Interviewer: What is the target, and where does the binder sit?

Designer: It is a bacterial thiamine-binding protein domain-containing protein, possibly just one domain of it. The site spans several strands, one side of a helix and the neighbouring loops. Every structure and outcome here is computed, not measured.

Interviewer: The target sequence is: MAVVQISCTPLGEGSGGLSKFVAGCLQLVKESGLNYQLTPMGTILEGELDEIFALVRKMHESPFNAGAHRVSTLIKIDDRRDREHTMERKMRSVEEQLVE

The starting design, a helical minibinder of 93 residues, is: GGISLKEIKEMAEEYFKDLLEEYEDKEDLIELAKDHLFMSFEYFKLIYGPENLEDFGELMTDVMEKFAEELDEEYAEKMKEILEEFAKYVKNN

Modelled complex:
């Protein structure tokens, strides 16, 4: 399971008409089925990385479809596998070989 | 619904701190900071409605003043101009 924070910022659009970019990205997040939290600083997504990256790719594209010419996208990934998933995989692999 | 203004301030402080660390070109840094600041206002208005817009504006101004303190004087002055523009935007929207 990963927690990802994403911020898509259309650049050089000025202050007018920014709501269309917000609306486009919000719609994609709502349609994704992923667990999410909207914030003014970015969208927090929780789920499997491949599903999150598929959504992120669409979110980055959305401002271009709405008329933007340049988009800066920041992505922060916290993928915790060291306590359950990573430990379980290590333990299962070691147990199958019975070597430490 | 959403996160608290305190949590928003913490996220904003972290965001701009990360920008300072990642962007060597200060012209690009200032452009992104400005555009993100204005986008954040539009997101806030959509998520929380109009009731706390001035509080959000003050919050983000405080964050951006701290951000400007980490810049050379030339770029800090550009941020001051951006914040004057933002203050007008908050009042007019």
């Amino acid at each position: 399971m990963a927690v990802v924070q994403i911020s898509c910022t259309p650049l050089g659009e000025g202050s007018g008409g920014l709501s269309k970019f917000v609306a486009g990205c919000l719609q994609l997040v709502k349609e994704s089925g992923l667990n999410y939290q909207l914030t003014p600083m970015g969208t927090i997504l929780e789920g499997e990385l491949d599903e999150i990256f598929a959504l992120v790719r669409k979110m980055h594209e959305s401002p271009f479809n709405a008329g933007a010419h340049r988009v800066s996208t920041l992505i922060k990934i916290d993928d915790r596998r060291d306590r359950e998933h990573t430990m379980e995989r290590k333990m299962r692999s070691v147990e199958e070989q019975l070597v430490e | 619904g959403g996160i608290s203004l305190k949590e928003i301030k913490e996220m904003a402080e972290e965001y701009f701190k990360d920008l300072l660390e990642e962007y060597e070109d200060k012209e690009d840094l200032i452009e992104l900071a400005k555009d993100h600041l204005f986008m954040s206002f539009e997101y806030f208005k959509l998520i929380y409605g109009p009731e706390n817009l001035e509080d959000f504006g003050e919050l983000m101004t405080d964050v951006m003043e701290k951000f400007a303190e980490e810049l050379d004087e030339e770029y800090a002055e550009k941020m001051k101009e951006i914040l004057e523009e933002f203050a007008k935007y908050v009042k007019n929207n």

The first candidate combines E22→Y and M39→D. Binder E22, in helix 1, grazes target L74, while M39, in helix 2, lies against target P10, L18 and V22. What is the effect on affinity?

Designer: Predicted affinity decreases, so the starting design remains the running best. Y22 finds no lasting contact, D39 only brushes target T9 and P10, and binder Y48 loses target P40. Replacing methionine with a short, charged side chain at a hydrophobic patch is the likely cost, though the two mutations aren't separated.

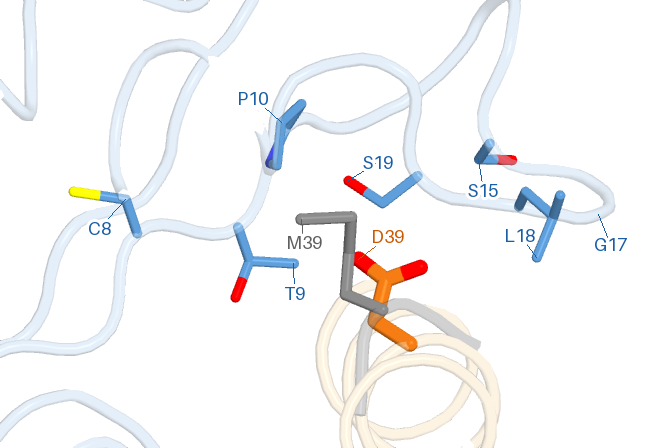
M39→D, with the old side chain gray, the new one orange, and target residues including P10 and L18 blue. Here and below, any dashes link polar atoms that lie close in one sampled model; the description keeps to bonds found in a majority of the models.

Interviewer: Binder F44, in helix 2, rests on target P40. Would you expect F44→A to destabilise the complex?

Designer: No, the complex is predicted to be stabilised, and A44 is carried forward. Alanine still touches target P40, and binder I47 now reaches that proline too. Removing the bulky ring may let the helix settle more comfortably against it.

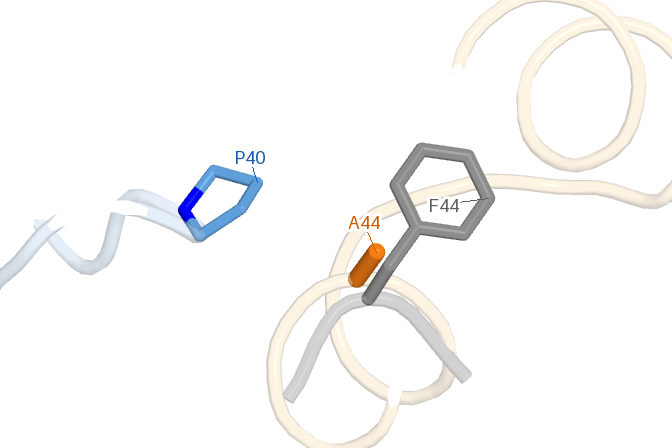
F44→A beside target P40.

Interviewer: Next are D35→G and I47→L, both in helix 2. D35 touches target L11 and hydrogen-bonds to the backbone of target G12; I47 covers target L38, T39 and P40. Does the pair improve or spoil binding?

Designer: It seems to do neither in the predictions, so it isn't kept. L47 retains the same partners, as suits a similar hydrophobic side chain. G35 gives up aspartate's contacts and just skims target T9 and P10, while binder L32 loses target T9. The contacts don't explain why those losses cost so little.

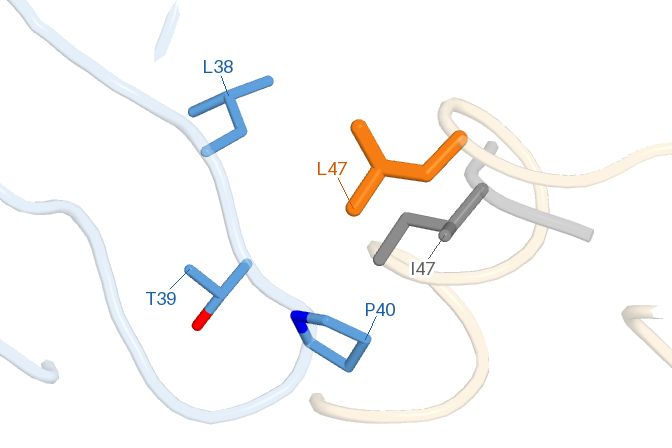
I47→L beside target L38, T39 and P40.

Interviewer: Binder Y43, in helix 2, leans on target V22 and P40. With Y43→R, is binding tightened or loosened?

Designer: Tightened, by the look of the prediction, and R43 joins the running best. It keeps both contacts, reaches target G42, and hydrogen-bonds to target S7 and the backbone of C8 and P40. Binder L46 gains target L38, while binder E31 loses its salt bridge to target R70. Arginine probably fits because its long stem supplies packing while its tip donates hydrogen bonds.

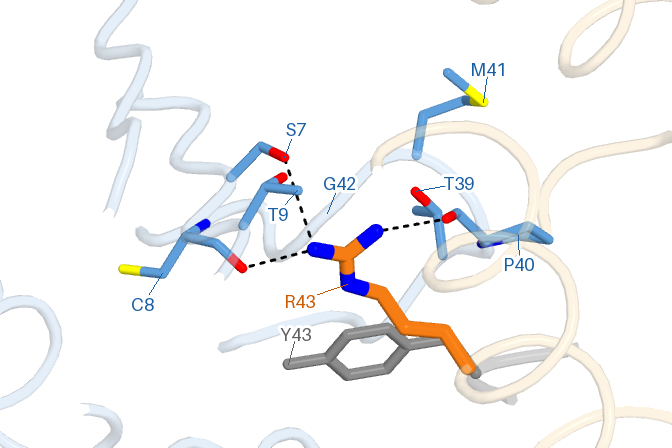
Y43→R among target S7, C8, P40 and G42.

Interviewer: Does R43→V, replacing that arginine with its packing and hydrogen bonds, weaken the interaction?

Designer: Yes, it weakens the modelled interaction, so arginine stays. Valine touches target V22, L38 and P40, but its side chain cannot hydrogen-bond. Hydrophobic contact alone apparently doesn't make up for the polar links.

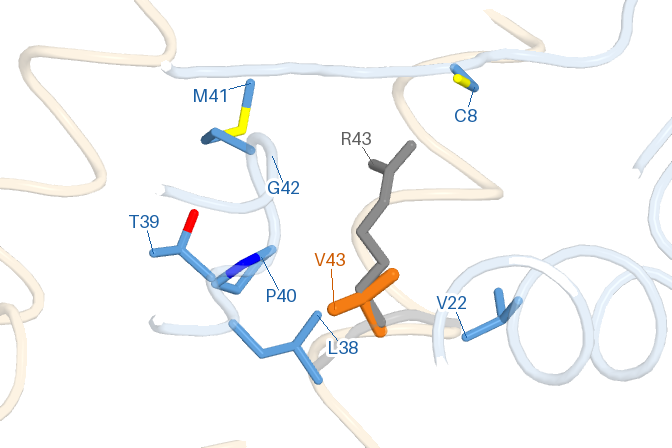
R43→V near target V22, L38 and P40.

Interviewer: Binder I3, in the opening loop, contacts target Q37 and T39. Is the I3→G candidate worse at binding than the running best?

Designer: No, they're predicted to be comparable, and I3 stays. Glycine makes only glancing contact with target Q37, and binder E31 regains its salt bridge to target R70. The isoleucine's packing seems to contribute little.

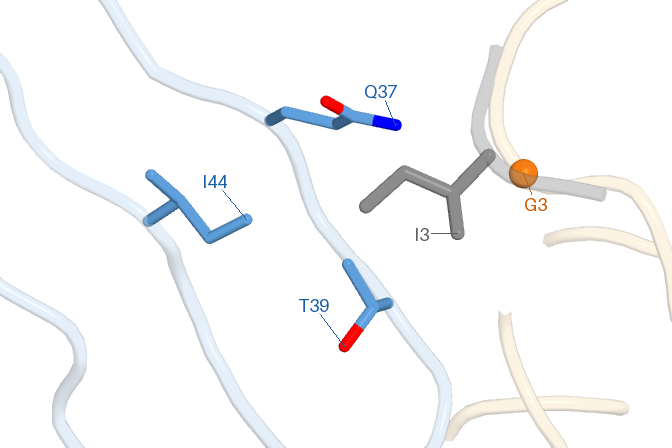
I3→G near target Q37, T39 and I44.

Interviewer: Binder E42, in helix 2, sits against target L18. How does E42→N affect affinity?

Designer: There is no discernible effect on computed affinity, and it isn't adopted. Asparagine still meets target L18, suggesting that this contact needs no negative charge. Among other shifts, binder L46 trades target L38 for L26, and binder D28 loses its salt bridge to target R70.

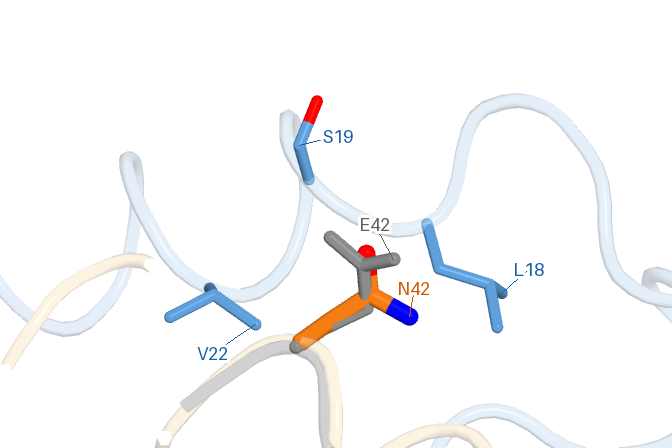
E42→N beside target L18, S19 and V22.

Interviewer: In helix 2, binder L32 touches target L11, and binder L46 touches target V22 and L38. Would you expect L32→E with L46→A to destabilise the complex?

Designer: No, the prediction is a more stable complex, and both are carried forward. E32 keeps target L11 and forms a salt bridge with target R70, which binder D28 releases. A46 only grazes target V22 and L26. Binder D18 gains a salt bridge to target K76, binder S40 meets target M41, and R43 gains a hydrogen bond to target T9 while losing G42. Glutamate plausibly suits a spot between a leucine and an arginine, but neither mutation can take the credit alone.

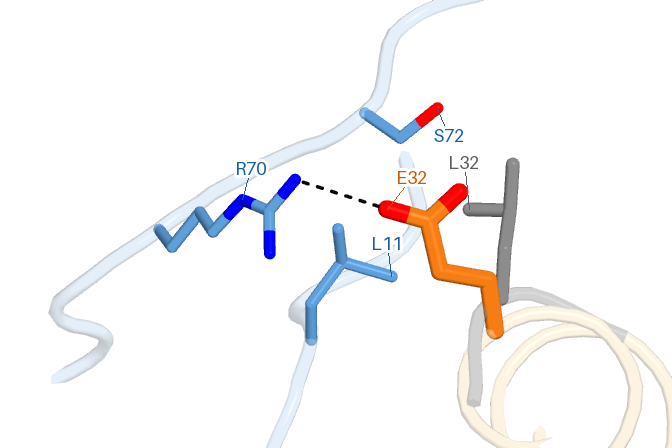
L32→E near target L11, R70 and S72.

Interviewer: Binder H36, in helix 2, hydrogen-bonds to target T9 and lies against both it and target L74. Does H36→R tend to improve or spoil binding?

Designer: Neither, as modelled, so histidine stays. R36 touches target T9 without the hydrogen bond or the L74 contact. The salt bridges to target R70 and K76 from binder E32 and D18 also go, while E32 gains a hydrogen bond to target S72. The even result isn't obvious from these contacts.

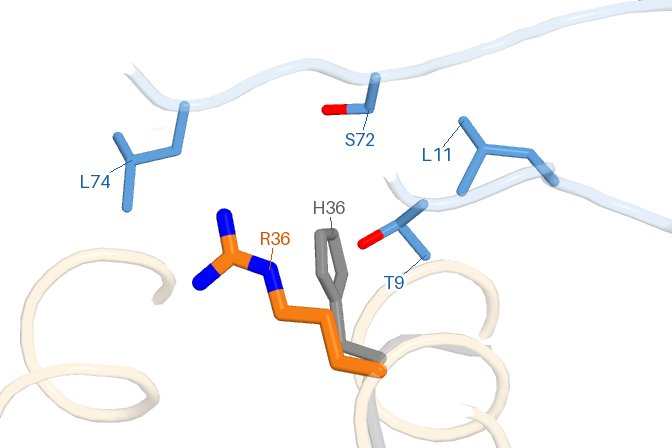
H36→R among target T9, L11, S72 and L74.

Interviewer: Binder Y89, in helix 4, rests on target S15 and hydrogen-bonds to its backbone. With Y89→K, is binding tightened or loosened?

Designer: Seemingly neither, going by the prediction, and Y89 is retained. Lysine keeps the backbone hydrogen bond but not the packing, so the aromatic ring looks dispensable here.

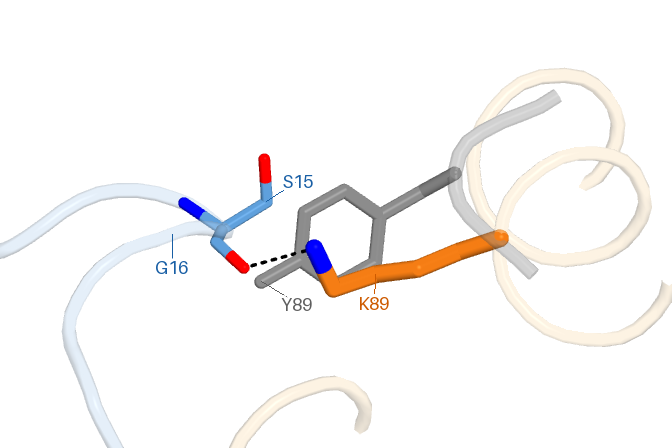
Y89→K beside target S15 and G16.

Interviewer: Now Y89→K comes with I3→L. The tyrosine has those same contacts with target S15, and the isoleucine touches target T39. Does the pair weaken the interaction?

Designer: No, the computed interaction is essentially unaffected, and neither is kept. L3 maintains the contact with target T9's neighbour strand at T39, and K89 the backbone hydrogen bond. Binder E42 adds a hydrogen bond to the backbone of target S19, and binder E85 to target S15. Such bonds may gain little where water competes for them.

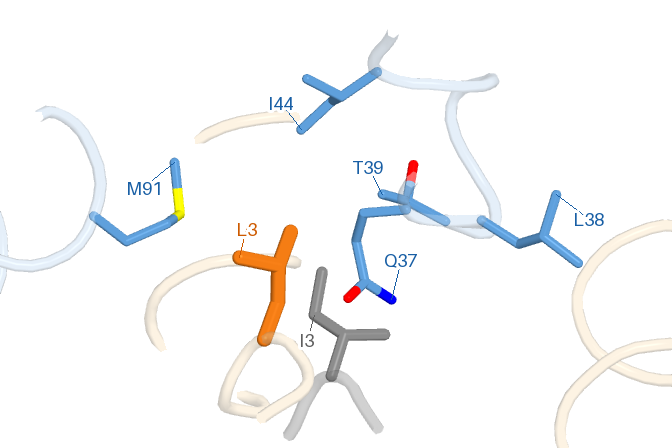
I3→L near target Q37, L38 and T39.

Interviewer: Binder R43 hydrogen-bonds to target T9 and the backbone of C8 and P40, and presses against target V22 and P40. Binder Y48, also in helix 2, touches that same proline. Is the candidate with R43→E and Y48→N worse at binding than the running best?

Designer: Yes, it is predicted to be far worse, and both are dropped. E43 still touches target V22 and P40 but loses the hydrogen bonds, and N48 has no persistent target contact. Glutamate cannot donate to backbone carbonyls and may be repelled by them. Losing the tyrosine's cover over the proline could add to the damage, but the shares are unknown.

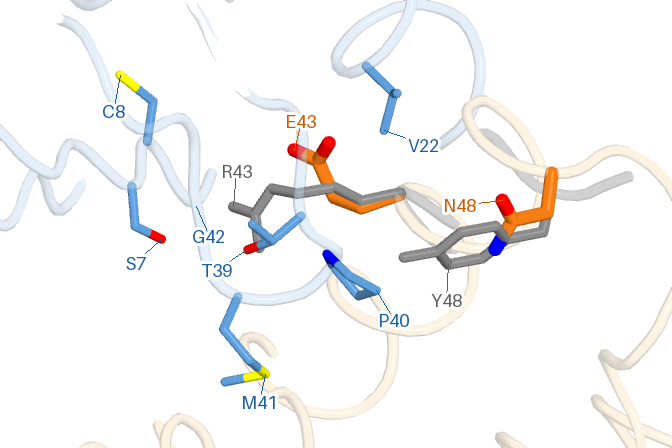
R43→E and Y48→N with target C8, V22, P40 and M41.

Interviewer: Binder G2, in the opening loop, brushes target Q37, and binder A12, in helix 1, sits against target M41. Evaluate the effect of G2→H with A12→L on affinity.

Designer: Predicted affinity decreases sharply, so the running best stands. H2 still only brushes target Q37, and L12 still meets target M41. However, binder S40 and M60 both lose that methionine, though S40 gains a hydrogen bond to the backbone of target P40. Leucine may crowd the space the methionine occupies, but its effect isn't isolated.

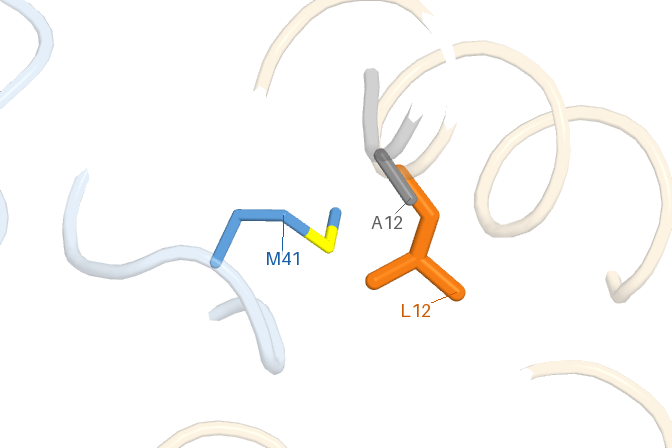
A12→L beside target M41.

Interviewer: Would you expect G2→N alone, at that glycine skimming target Q37, to destabilise the complex?

Designer: No, stability is expected to stay the same, and glycine remains. Asparagine makes the same faint contact and nothing else shifts. That tolerance points toward A12→L as the trouble in the previous candidate, although asparagine is not histidine.

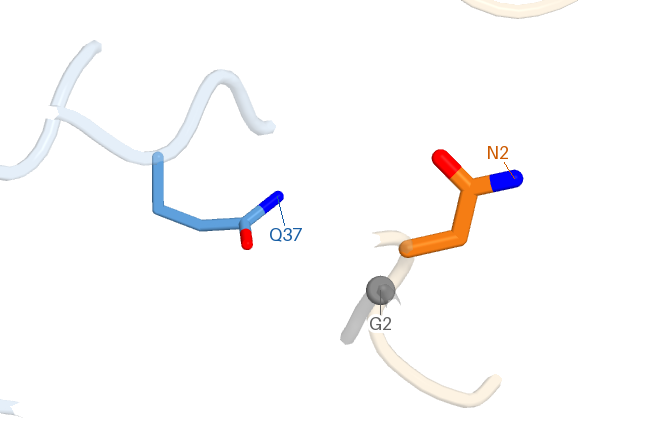
G2→N beside target Q37.

Interviewer: Binder I3 lies against target T39. Does I3→K improve or spoil binding?

Designer: It is predicted to do neither, and isn't carried forward. Lysine touches target Q37 as well as T39. With glycine, leucine and lysine all tolerated, this position appears to care little about size or charge.

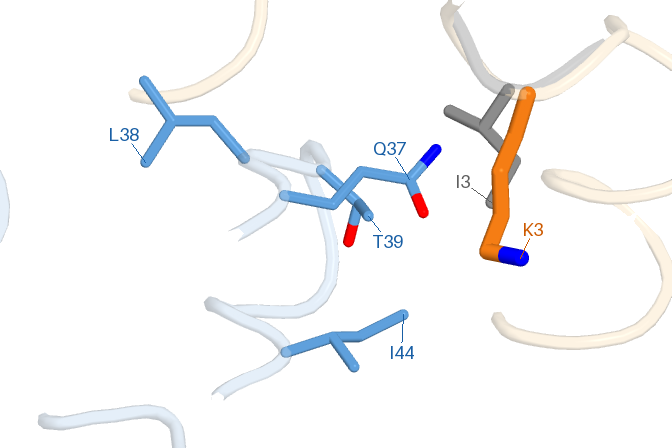
I3→K near target Q37, T39 and I44.

Interviewer: Binder R43 has its hydrogen bonds to target C8, T9 and P40, and its packing against V22 and P40. With R43→A, is binding tightened or loosened?

Designer: Loosened, according to the prediction, so R43 is kept. Alanine still contacts target V22 and P40 but makes none of those hydrogen bonds. Binder Y15 also loses target S7 and M41, which suggests that the arginine helps hold the neighbouring interface in place.

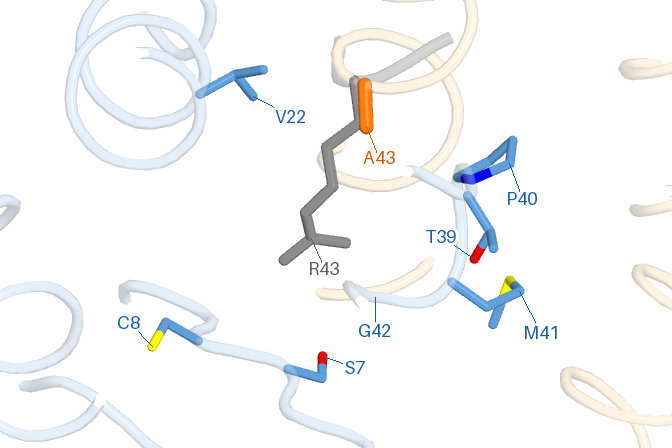
R43→A among target S7, C8, V22 and P40.

Interviewer: R43→Y puts the starting residue back in place of that same hydrogen-bonded arginine. Does it weaken the interaction?

Designer: Yes, the modelled interaction weakens, and the reversion is dropped. Tyrosine lies against target V22, L26 and P40, but the hydrogen bonds vanish and binder Y15 again loses target S7 and M41. Bulk and a hydroxyl apparently cannot stand in for arginine's branched, hydrogen-donating tip.

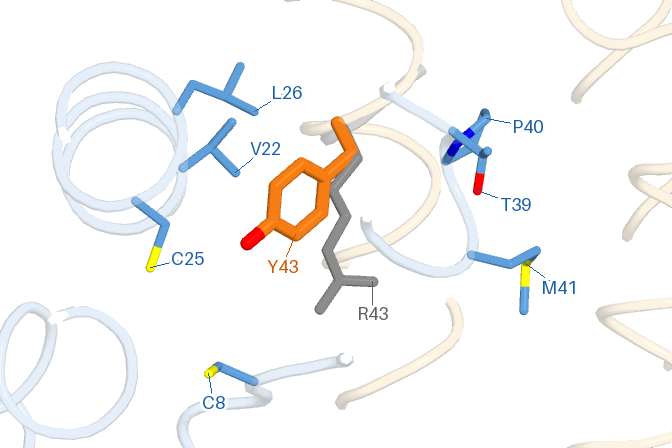
R43→Y near target V22, L26 and P40.

Interviewer: Which design is best overall?

Designer: The one carrying L32→E, Y43→R, F44→A and L46→A. Its predicted binding is far better than the starting design's, and its interface is modelled with confidence.

Its sequence is: GGISLKEIKEMAEEYFKDLLEEYEDKEDLIEEAKDHLFMSFERAKAIYGPENLEDFGELMTDVMEKFAEELDEEYAEKMKEILEEFAKYVKNN

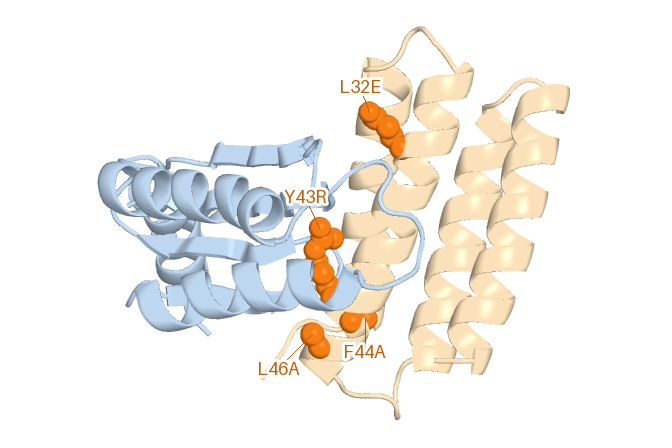
The whole final complex, with the target pale blue, the binder pale orange, and side chains that differ from the start as orange spheres.

Interviewer: What does this target want from a binder?

Designer: The predictions favor an interface carried by helix 2, with support from helix 1. The clearest preference is arginine at binder position 43, packing against target V22 and P40 while hydrogen-bonding to target T9 and nearby backbone. Tyrosine, valine and alanine all fall short. At binder position 44, beside target P40, small alanine is favored over phenylalanine.

Paired mutations give less certain guidance. They favor glutamate at binder position 32, near target R70, together with alanine at 46. They also suggest keeping binder M39 hydrophobic against target P10, L18 and V22, binder Y48 over target P40, and binder A12 small beside target M41. Binder positions 2, 3, 35, 36, 42, 47 and 89 tolerate at least one substitution without clear gain. The predictions argue against giving up R43 or restoring the ring at 44 and, more tentatively, against acidic side chains at 39 or 43 and extra bulk at 12.